# Fitting a minibinder to an MXAN-0049 immunity protein

How do you cover greasy side chains while satisfying the charges beside them? That is the problem posed by our target, an Immunity MXAN-0049 protein domain-containing protein from Pseudomonadota, whose site mixes phenylalanines and methionines with basic and acidic residues. All structures and binding outcomes here are computer predictions, not measurements.

The target sequence: MQVSEIDRDFEFSHYAKGVWSSDHTHKSAFELDAWNPVFNLVFDADGRVDASTVRQYSKHWLVITVKELVPLDVIGVLSQNPRLMPAVNVRLKDAFQRVAPGAAQFIEVDQTWAEYQDCPVPGGPFYLTNLLVSQDSWDPDAMEINKMKRRDGSSMELVEGAKRAVRQSALTSNPIWRESRTGHVLCTDVMKEALQAAGCRGWCFRPVTVTER

The starting binder, a helical chain of 93 residues: MEEAKELIEKLRRYSERYDDEVLEAAQDIIEEYRDEDPEVIRAVVRDRFYSVIIDKNDDFDDDDKEEIIEIIAELVEAVIENGEYDIFEYFLD

Folding the sequences together gives this model.
């Protein structure tokens, strides 16, 4: 079994980041204090977003400011909510649901806008992606993980360096999961191939070592 | 602003090897972690940029890669200290 980390593809020149706005104009995330639908999401004990709270913000646009607009597979959402993956199109959503039924909650983005082109974002509809599966999979004997204390007193763990390895004993039937220590998104080759076949420009898949532990 | 501009210019002297996406990712870290202690912010920069730097350029030796990551960390810290959060929009076009 092969494992990969899913991350932003920094070689993809059309990667789009969206910011929530009350109109069609881009707002700096630093100017959008308390009002940002993603910041106001309520998560239940199982990590699911309460859909009723999302509908309260259906009057806002996810606005992108790209110089050249192409049909998009993913839209990065600028937010302070680390639980969410980028918003995905319907083909990616369907691939997720086919390969890993129930692994993610998909929340439709009602409104998108490409400010410089003055039109909706092509390739929609798009869905905020809340990955619900979490697994403790890193092998700390084969990589370096720094444990840090945040200002609120809570802990976070961060990978140091390029070595990334999961324990074979930590692998389950789940083809995609959020690493419970560090929050990185990991997947099997089955999931990688399905997402690539659906079209996932803006994501890359970095191989991760599977140790014998 | 002057410190942050100098750091961006220093990164862009490596520019044949980097693009605006690295600066954008630095902006993302500032957005998410600007209220944290500097050592946490620095560790986040290293967590997120090490694979980008290592994967993109086999021509850099390990000292150069460490220097680039440290410049990014200093840039993030300088922007936060000076409250100059819009500087990336000046350089990102």
């Amino acid at each position: 079994m092969q494992v990969s980390e899913i991350d932003r593809d920094f070689e993809f020149s059309h990667y789009a980041k969206g910011v929530w706005s009350s109109d069609h104009t881009h707002k700096s995330a630093f100017e959008l204090d308390a009002w940002n639908p993603v910041f106001n999401l309520v998560f239940d004990a199982d990590g699911r977003v309460d859909a009723s709270t999302v509908r309260q913000y259906s009057k806002h646009w996810l606005v992108i400011t790209v110089k050249e607009l192409v049909p998009l597979d993913v839209i990065g959402v600028l937010s302070q909510n680390p639980r969410l993956m980028p918003a995905v199109n319907v083909r990616l959503k369907d691939a997720f649901q086919r390969v890993a039924p129930g692994a993610a909650q998909f929340i439709e983005v009602d409104q998108t806008w490409a400010e410089y082109q003055d039109c909706p974002v092509p390739g929609g509809p798009f869905y905020l992606t809340n990955l619900l599966v979490s697994q403790d999979s890193w092998d700390p004997d084969a990589m370096e993980i720094n444990k840090m204390k945040r200002r609120d007193g809570s802990s976070m763990e961060l990978v140091e360096g390029a070595k990334r390895a999961v324990r074979q004993s930590a692998l389950t039937s789940n083809p995609i999961w959020r690493e419970s220590r560090t929050g990185h998104v990991l997947c099997t080759d089955v999931m990688k191939e399905a997402l690539q076949a659906a079209g996932c420009r803006g994501w890359c898949f970095r191989p991760v070592t599977v140790t014998e532990r | 602003m002057e410190e942050a501009k100098e750091l961006i210019e220093k990164l862009r002297r490596y520019s044949e090897r980097y693009d605006d996406e690295v600066l954008e990712a630095a902006q993302d870290i500032i957005e998410e972690y600007r209220d944290e202690d500097p050592e946490v912010i620095r560790a986040v920069v290293r967590d997120r940029f090490y694979s980008v730097i290592i994967d993109k350029n086999d021509d850099f030796d390990d000292d150069d890669k460490e220097e680039i990551i440290e410049i990014i960390a200093e840039l993030v810290e300088a922007v936060i200290e000076n409250g100059e959060y819009d500087i990336f929009e000046y350089f990102l076009d």

Every mutation is in the binder, and each design is built from and compared with the running best.

## Asp47→Ile

Binder Asp47, in helix 3, touches target Leu158 and hydrogen-bonds with target Val159, Arg164 and His184. Can a hydrophobic residue take over?

The mutation is predicted to be very harmful, and no reliable complex emerges. Isoleucine's inability to make side-chain hydrogen bonds is the likely cause.

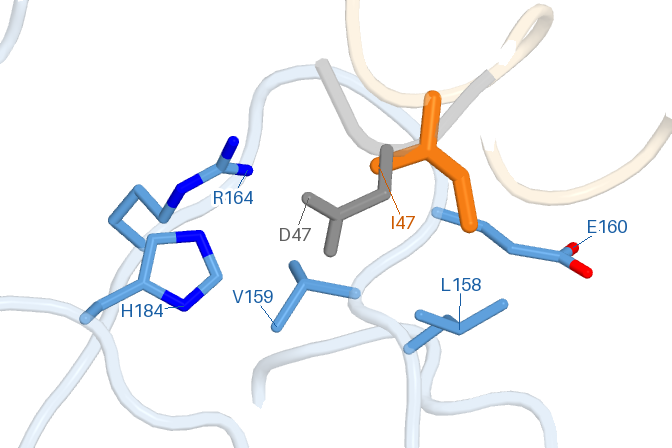
Asp47→Ile, with the old side chain gray, the new one orange, and target residues including Leu158, Val159, Arg164 and His184 blue. Each close-up shows one of several predicted models, with close polar atoms joined by dashes; the text follows the consensus of the predictions, so the two can differ.

## Lys56→Arg

Binder Lys56, in helix 3, forms a salt bridge with target Glu11. Does the choice of positive side chain matter?

Predicted binding hardly moves, so lysine stays. Arginine preserves the bridge, and its extra packing against target Phe10 and Glu11 apparently adds little.

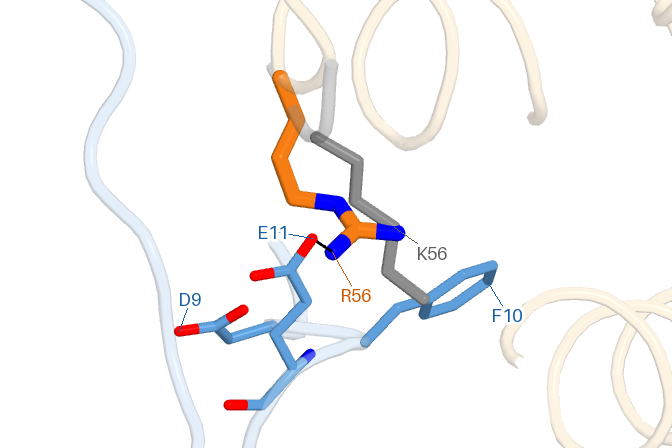
Lys56→Arg near target Asp9, Phe10 and Glu11, with the old binder overlaid on the new pose.

## Glu31→Lys

In helix 2, binder Glu31 rests against target Ala29. What does reversing its charge do?

The swap is predicted to be harmless, but brings no gain and is dropped. Lysine bonds to the target's Ala29 backbone, pairs with its Asp33 and touches its Phe30, Phe39 and Ser79. The cost of immobilizing a flexible, hydrated side chain may cancel those contacts.

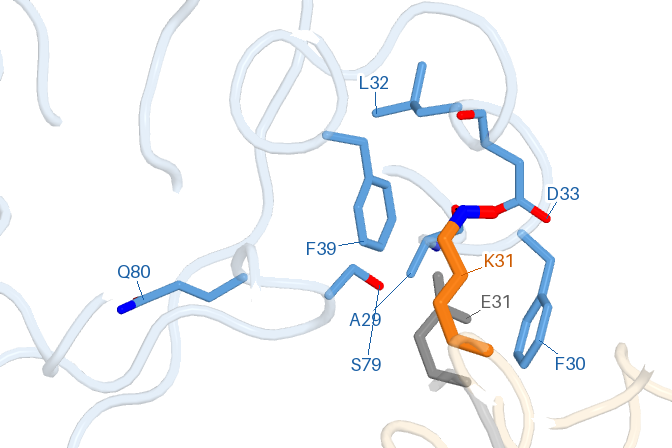
Glu31→Lys among target Ala29, Phe30, Asp33, Phe39 and Ser79.

## Glu39→Tyr and Ser51→Gln

Along helix 3, binder Glu39 meets target Met148, and binder Ser51 meets target Arg206. Is there room for larger residues?

This design badly underperforms in silico and has no dependable placement on the target. Crowding is plausible, though either mutation could be responsible.

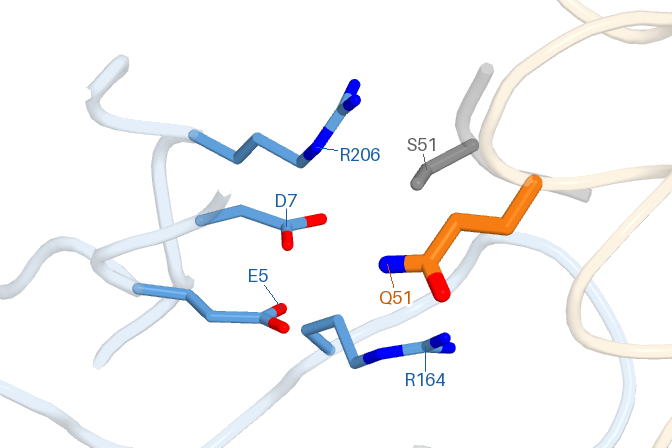
Ser51→Gln near target Glu5, Asp7, Arg164 and Arg206.

## Ala25→Glu and Lys56→Gln

Binder Ala25, in helix 2, touches target Phe10, while binder Lys56 pairs with target Glu11. How does a more negative binder fare?

It outperforms the start in silico and becomes the running best. Glu25 keeps the ring contact and adds salt bridges to target Arg8 and Lys17. Gln56 hydrogen-bonds to target Asp9 and touches target Phe10 and Arg206, while binder Ser51 leaves that arginine. Better charge matching may help, but neither mutation is tested alone.

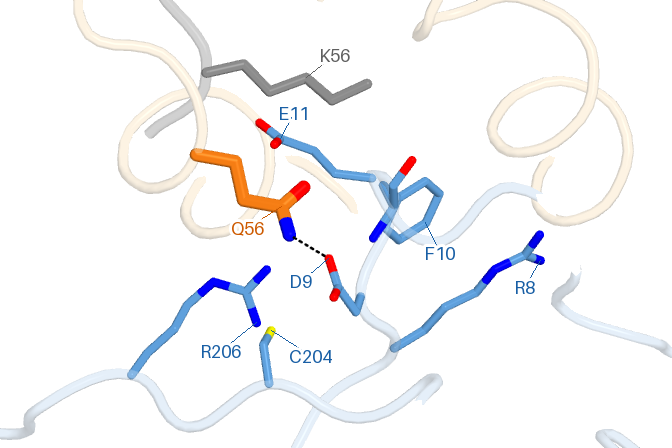
Lys56→Gln beside target Asp9, Phe10, Glu11 and Arg206.

## Glu25→Asp, Asp35→Ser and Val52→Leu

Binder Glu25 bridges target Arg8 and Lys17, loop residue Asp35 makes a backbone hydrogen bond to target Arg151, and Val52 in helix 3 touches target Phe10. What happens when all three change modestly?

Predicted binding falls sharply, and the set is discarded. Without a trustworthy model of the complex, contacts cannot tell us why.

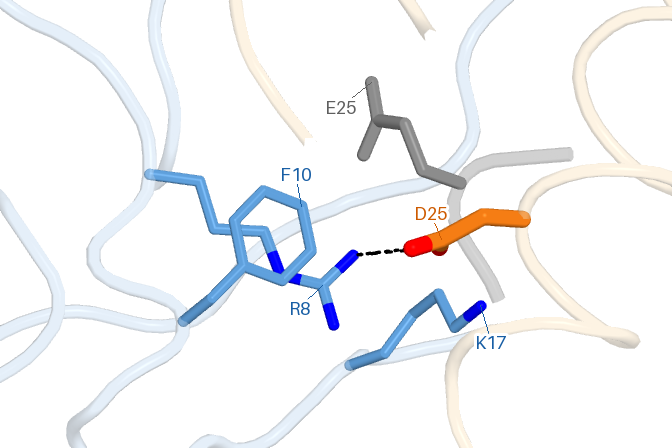
Glu25→Asp with target Arg8, Phe10 and Lys17.

## Val22→Met, Glu31→Asp and Val52→Asn

Binder Val22, in helix 2, joins Val52 against target Phe10, and binder Glu31 now touches target Phe30. How do these rings take to new neighbors?

The result is an in silico tie, so the running best stands. Met22 and Asn52 still reach target Phe10, and Asn52 hydrogen-bonds to target Arg206. Asp31 only grazes target Ser79, and helix 2 loses packing against target Phe30 and Leu78. Gains and losses may balance.

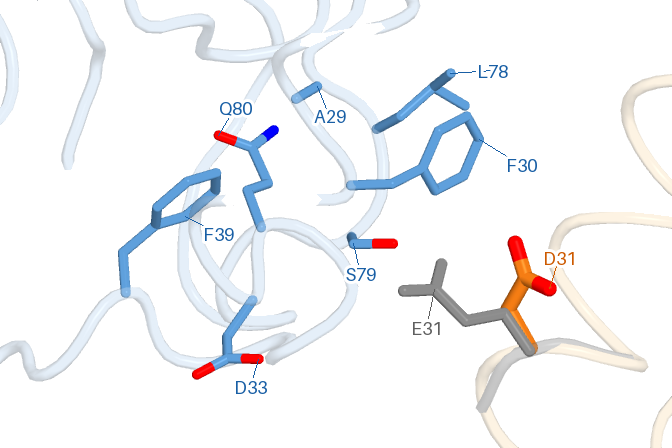
Glu31→Asp near target Ala29, Phe30, Leu78 and Ser79.

## Arg17→Asp, Glu25→Asp and Val44→Arg

The binder's loop residue Arg17 pairs with target Glu11, its Glu25 pairs with target Arg8 and Lys17, and its Val44, in helix 3, lies against target Leu158. What comes of rearranging the charges?

The combination is predicted to be harmful and is dropped. Asp25 retains its bridges and Arg44 its packing, but Asp17 disengages, some other contacts vanish, and binder Arg48 ends up near target Arg206. Lost pairing and charge repulsion could both contribute.

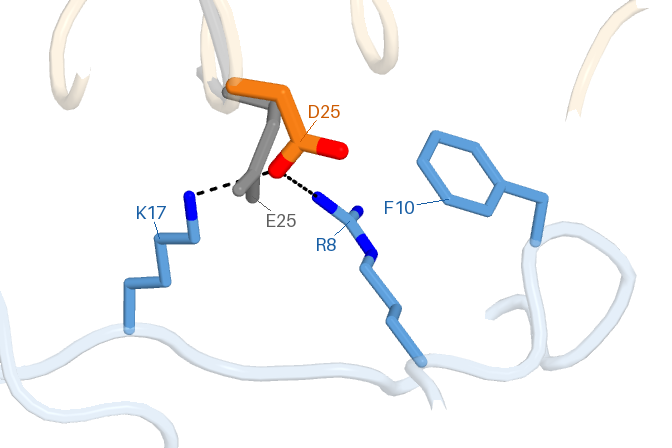
Glu25→Asp alongside target Arg8, Phe10 and Lys17.

## Asp28→Glu, Glu36→Asp and Asn57→Tyr

Binder Asp28, in helix 2, pairs with target Lys17 and touches target Leu78. In the binder's loops, Glu36 engages target Arg150 and Arg151, while Asn57 has no lasting target contact. What follows from resizing the acids and adding a ring?

Together the mutations are predicted to be helpful, and all three join the running best. Both acids keep their partners, and Tyr57 makes no steady contact. Binder Glu32 gains a backbone hydrogen bond to target Arg150, and binder Val44 reaches target Met156, suggesting a subtly better overall fit.

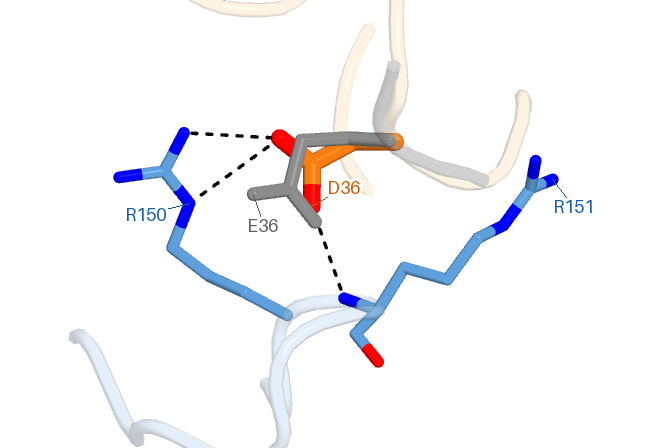
Glu36→Asp beside target Arg150 and Arg151.

## Asp35→His, Asp36→Val and Tyr85→Asp

Binder Asp35 and Asp36 hold the target's Arg150–Arg151 stretch, and binder Tyr85, in helix 5, touches target Phe30. Can the loop give up acids while the helix gains one?

In silico, this design underperforms severely, with no convincing bound arrangement. Losing either the arginines' partners or the aromatic packing might explain it.

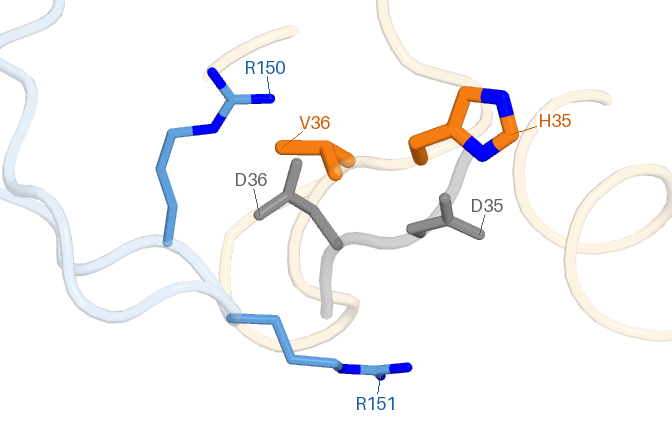
Asp35→His and Asp36→Val, overlaid on the earlier pose near target Arg150 and Arg151.

## Tyr18→Trp and Asp35→Thr

Binder Tyr18, in a loop, touches target Phe10 and hydrogen-bonds to target Glu11, while binder Asp35 bonds to target Arg151. Do a larger ring and a branched residue suit these spots?

The pair is predicted to be very harmful, and the binder's placement becomes uncertain. Serine, histidine and threonine at position 35 all accompany this result, hinting that aspartate shapes the loop, though none is tried alone.

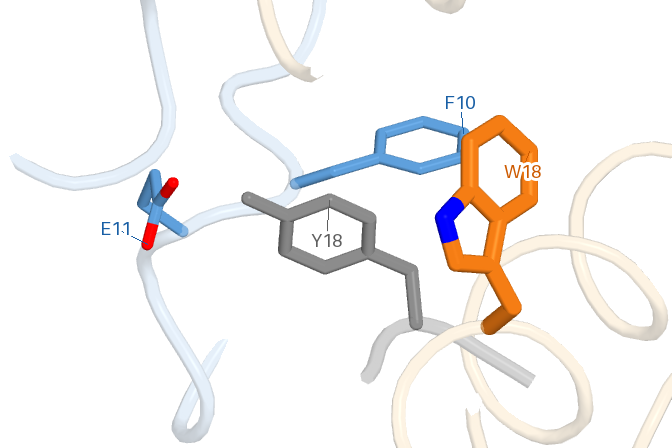
Tyr18→Trp, overlaid on the earlier pose near target Phe10 and Glu11.

## Glu39→Ile

Binder Glu39 lies against target Met148. Would a greasy partner suit the methionine?

Isoleucine underperforms in silico, so glutamate stays. The methionine contact persists, leaving the decline unexplained by contacts.

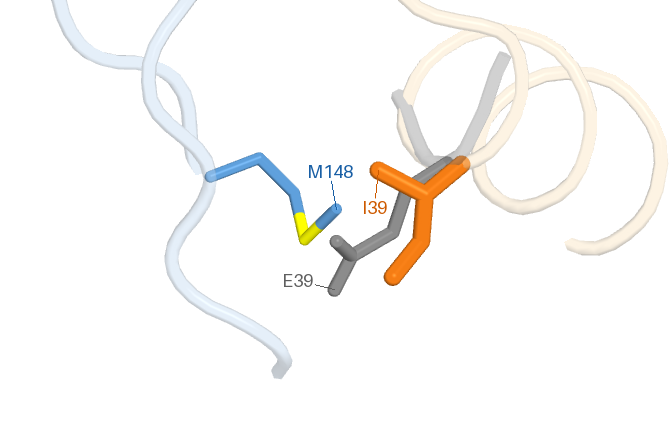
Glu39→Ile next to target Met148.

## Glu31→Val

In the running best, binder Glu31 touches target Ala29, Phe30 and Ser79, hydrogen-bonding to the serine. What does a small nonpolar residue do here?

Valine is predicted to be helpful and is carried forward. It keeps those neighbors without the hydrogen bonds, and binder Phe88 now reaches target Phe30. This partly greasy patch probably accommodates valine more easily than a charge.

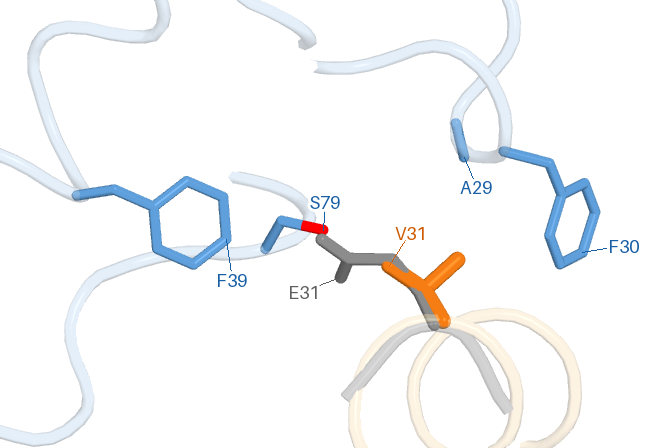
Glu31→Val among target Ala29, Phe30, Phe39 and Ser79.

## Gln27→Phe, Asp55→Leu and Gln56→Val

Binder Gln27, in helix 2, touches target Phe30. In helix 3, Asp55 pairs with target Arg206, and Gln56 hydrogen-bonds to target Asp9, Phe10 and Arg206. Can these positions turn nonpolar too?

Predicted binding drops steeply, and the running best stands. Phe27 spreads across target Ala29, Phe30 and Leu78, but Leu55 forfeits the salt bridge and Val56 disengages. The polar losses probably outweigh the added packing.

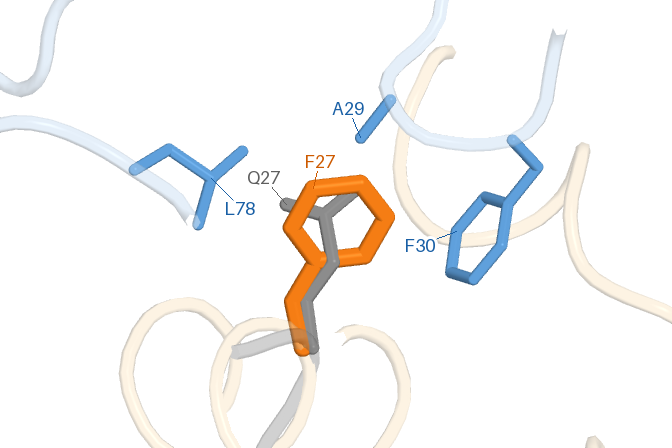
Gln27→Phe with target Ala29, Phe30 and Leu78.

## Arg13→Ala, Val52→Ala and Tyr85→Asp

Binder Arg13, in helix 1, has no steady target partner, while Val52 touches target Phe10 and Tyr85 touches target Phe30. Will smaller side chains serve?

They underperform by a wide margin in silico. Ala52 and Asp85 still reach their rings, but binder Tyr18, Asp47 and Asp55 lose polar bonds to target Glu11, Arg164 and Arg206, respectively. Thinner packing may loosen the wider interface.

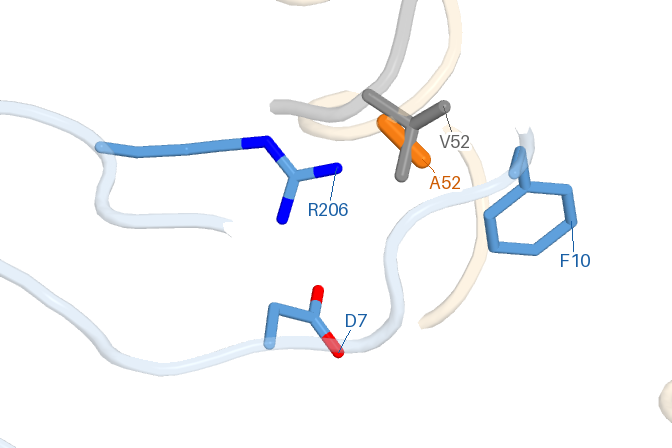
Val52→Ala near target Asp7, Phe10 and Arg206.

## What this target wants

The best design overall carries Ala25→Glu, Asp28→Glu, Glu31→Val, Glu36→Asp, Lys56→Gln and Asn57→Tyr, and it far outperforms the start in silico.

Its sequence: MEEAKELIEKLRRYSERYDDEVLEEAQEIIVEYRDDDPEVIRAVVRDRFYSVIIDQYDDFDDDDKEEIIEIIAELVEAVIENGEYDIFEYFLD

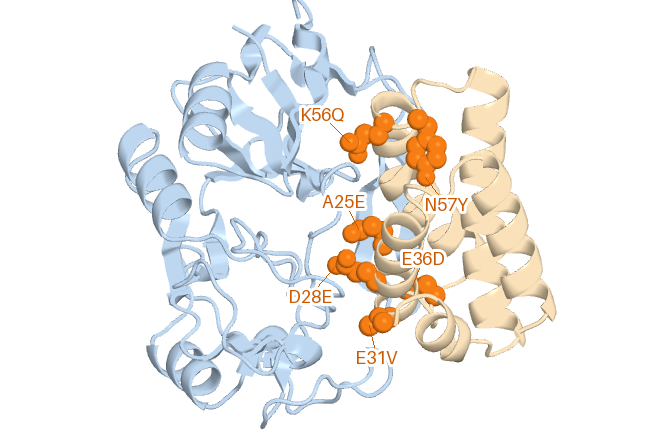
The final complex, with the target pale blue, the binder pale orange and side chains that differ from the start as orange spheres.

The predictions favor acids facing the target's positive charges: binder Glu25 at target Arg8 and Lys17, Glu28 at target Lys17, the Asp35–Asp37 loop at target Arg150 and Arg151, and Asp55 at target Arg206. They also favor hydrogen-bonding side chains at binder positions 47 and 56.

The target's rings appear to want nonpolar cover, from binder Tyr18 and Val52 at target Phe10, and from binder Val31, Tyr85 and Phe88 at target Phe30, although one combination tolerates Asn52. Among the retained mutations, only Val31 has a predicted benefit shown in isolation.

Greasiness elsewhere is no shortcut. The predictions argue against hydrophobic replacements for binder Asp47 and Glu39 and, less directly, against disturbing binder Asp35, making positions 55 and 56 nonpolar, or trading Tyr85 for aspartate.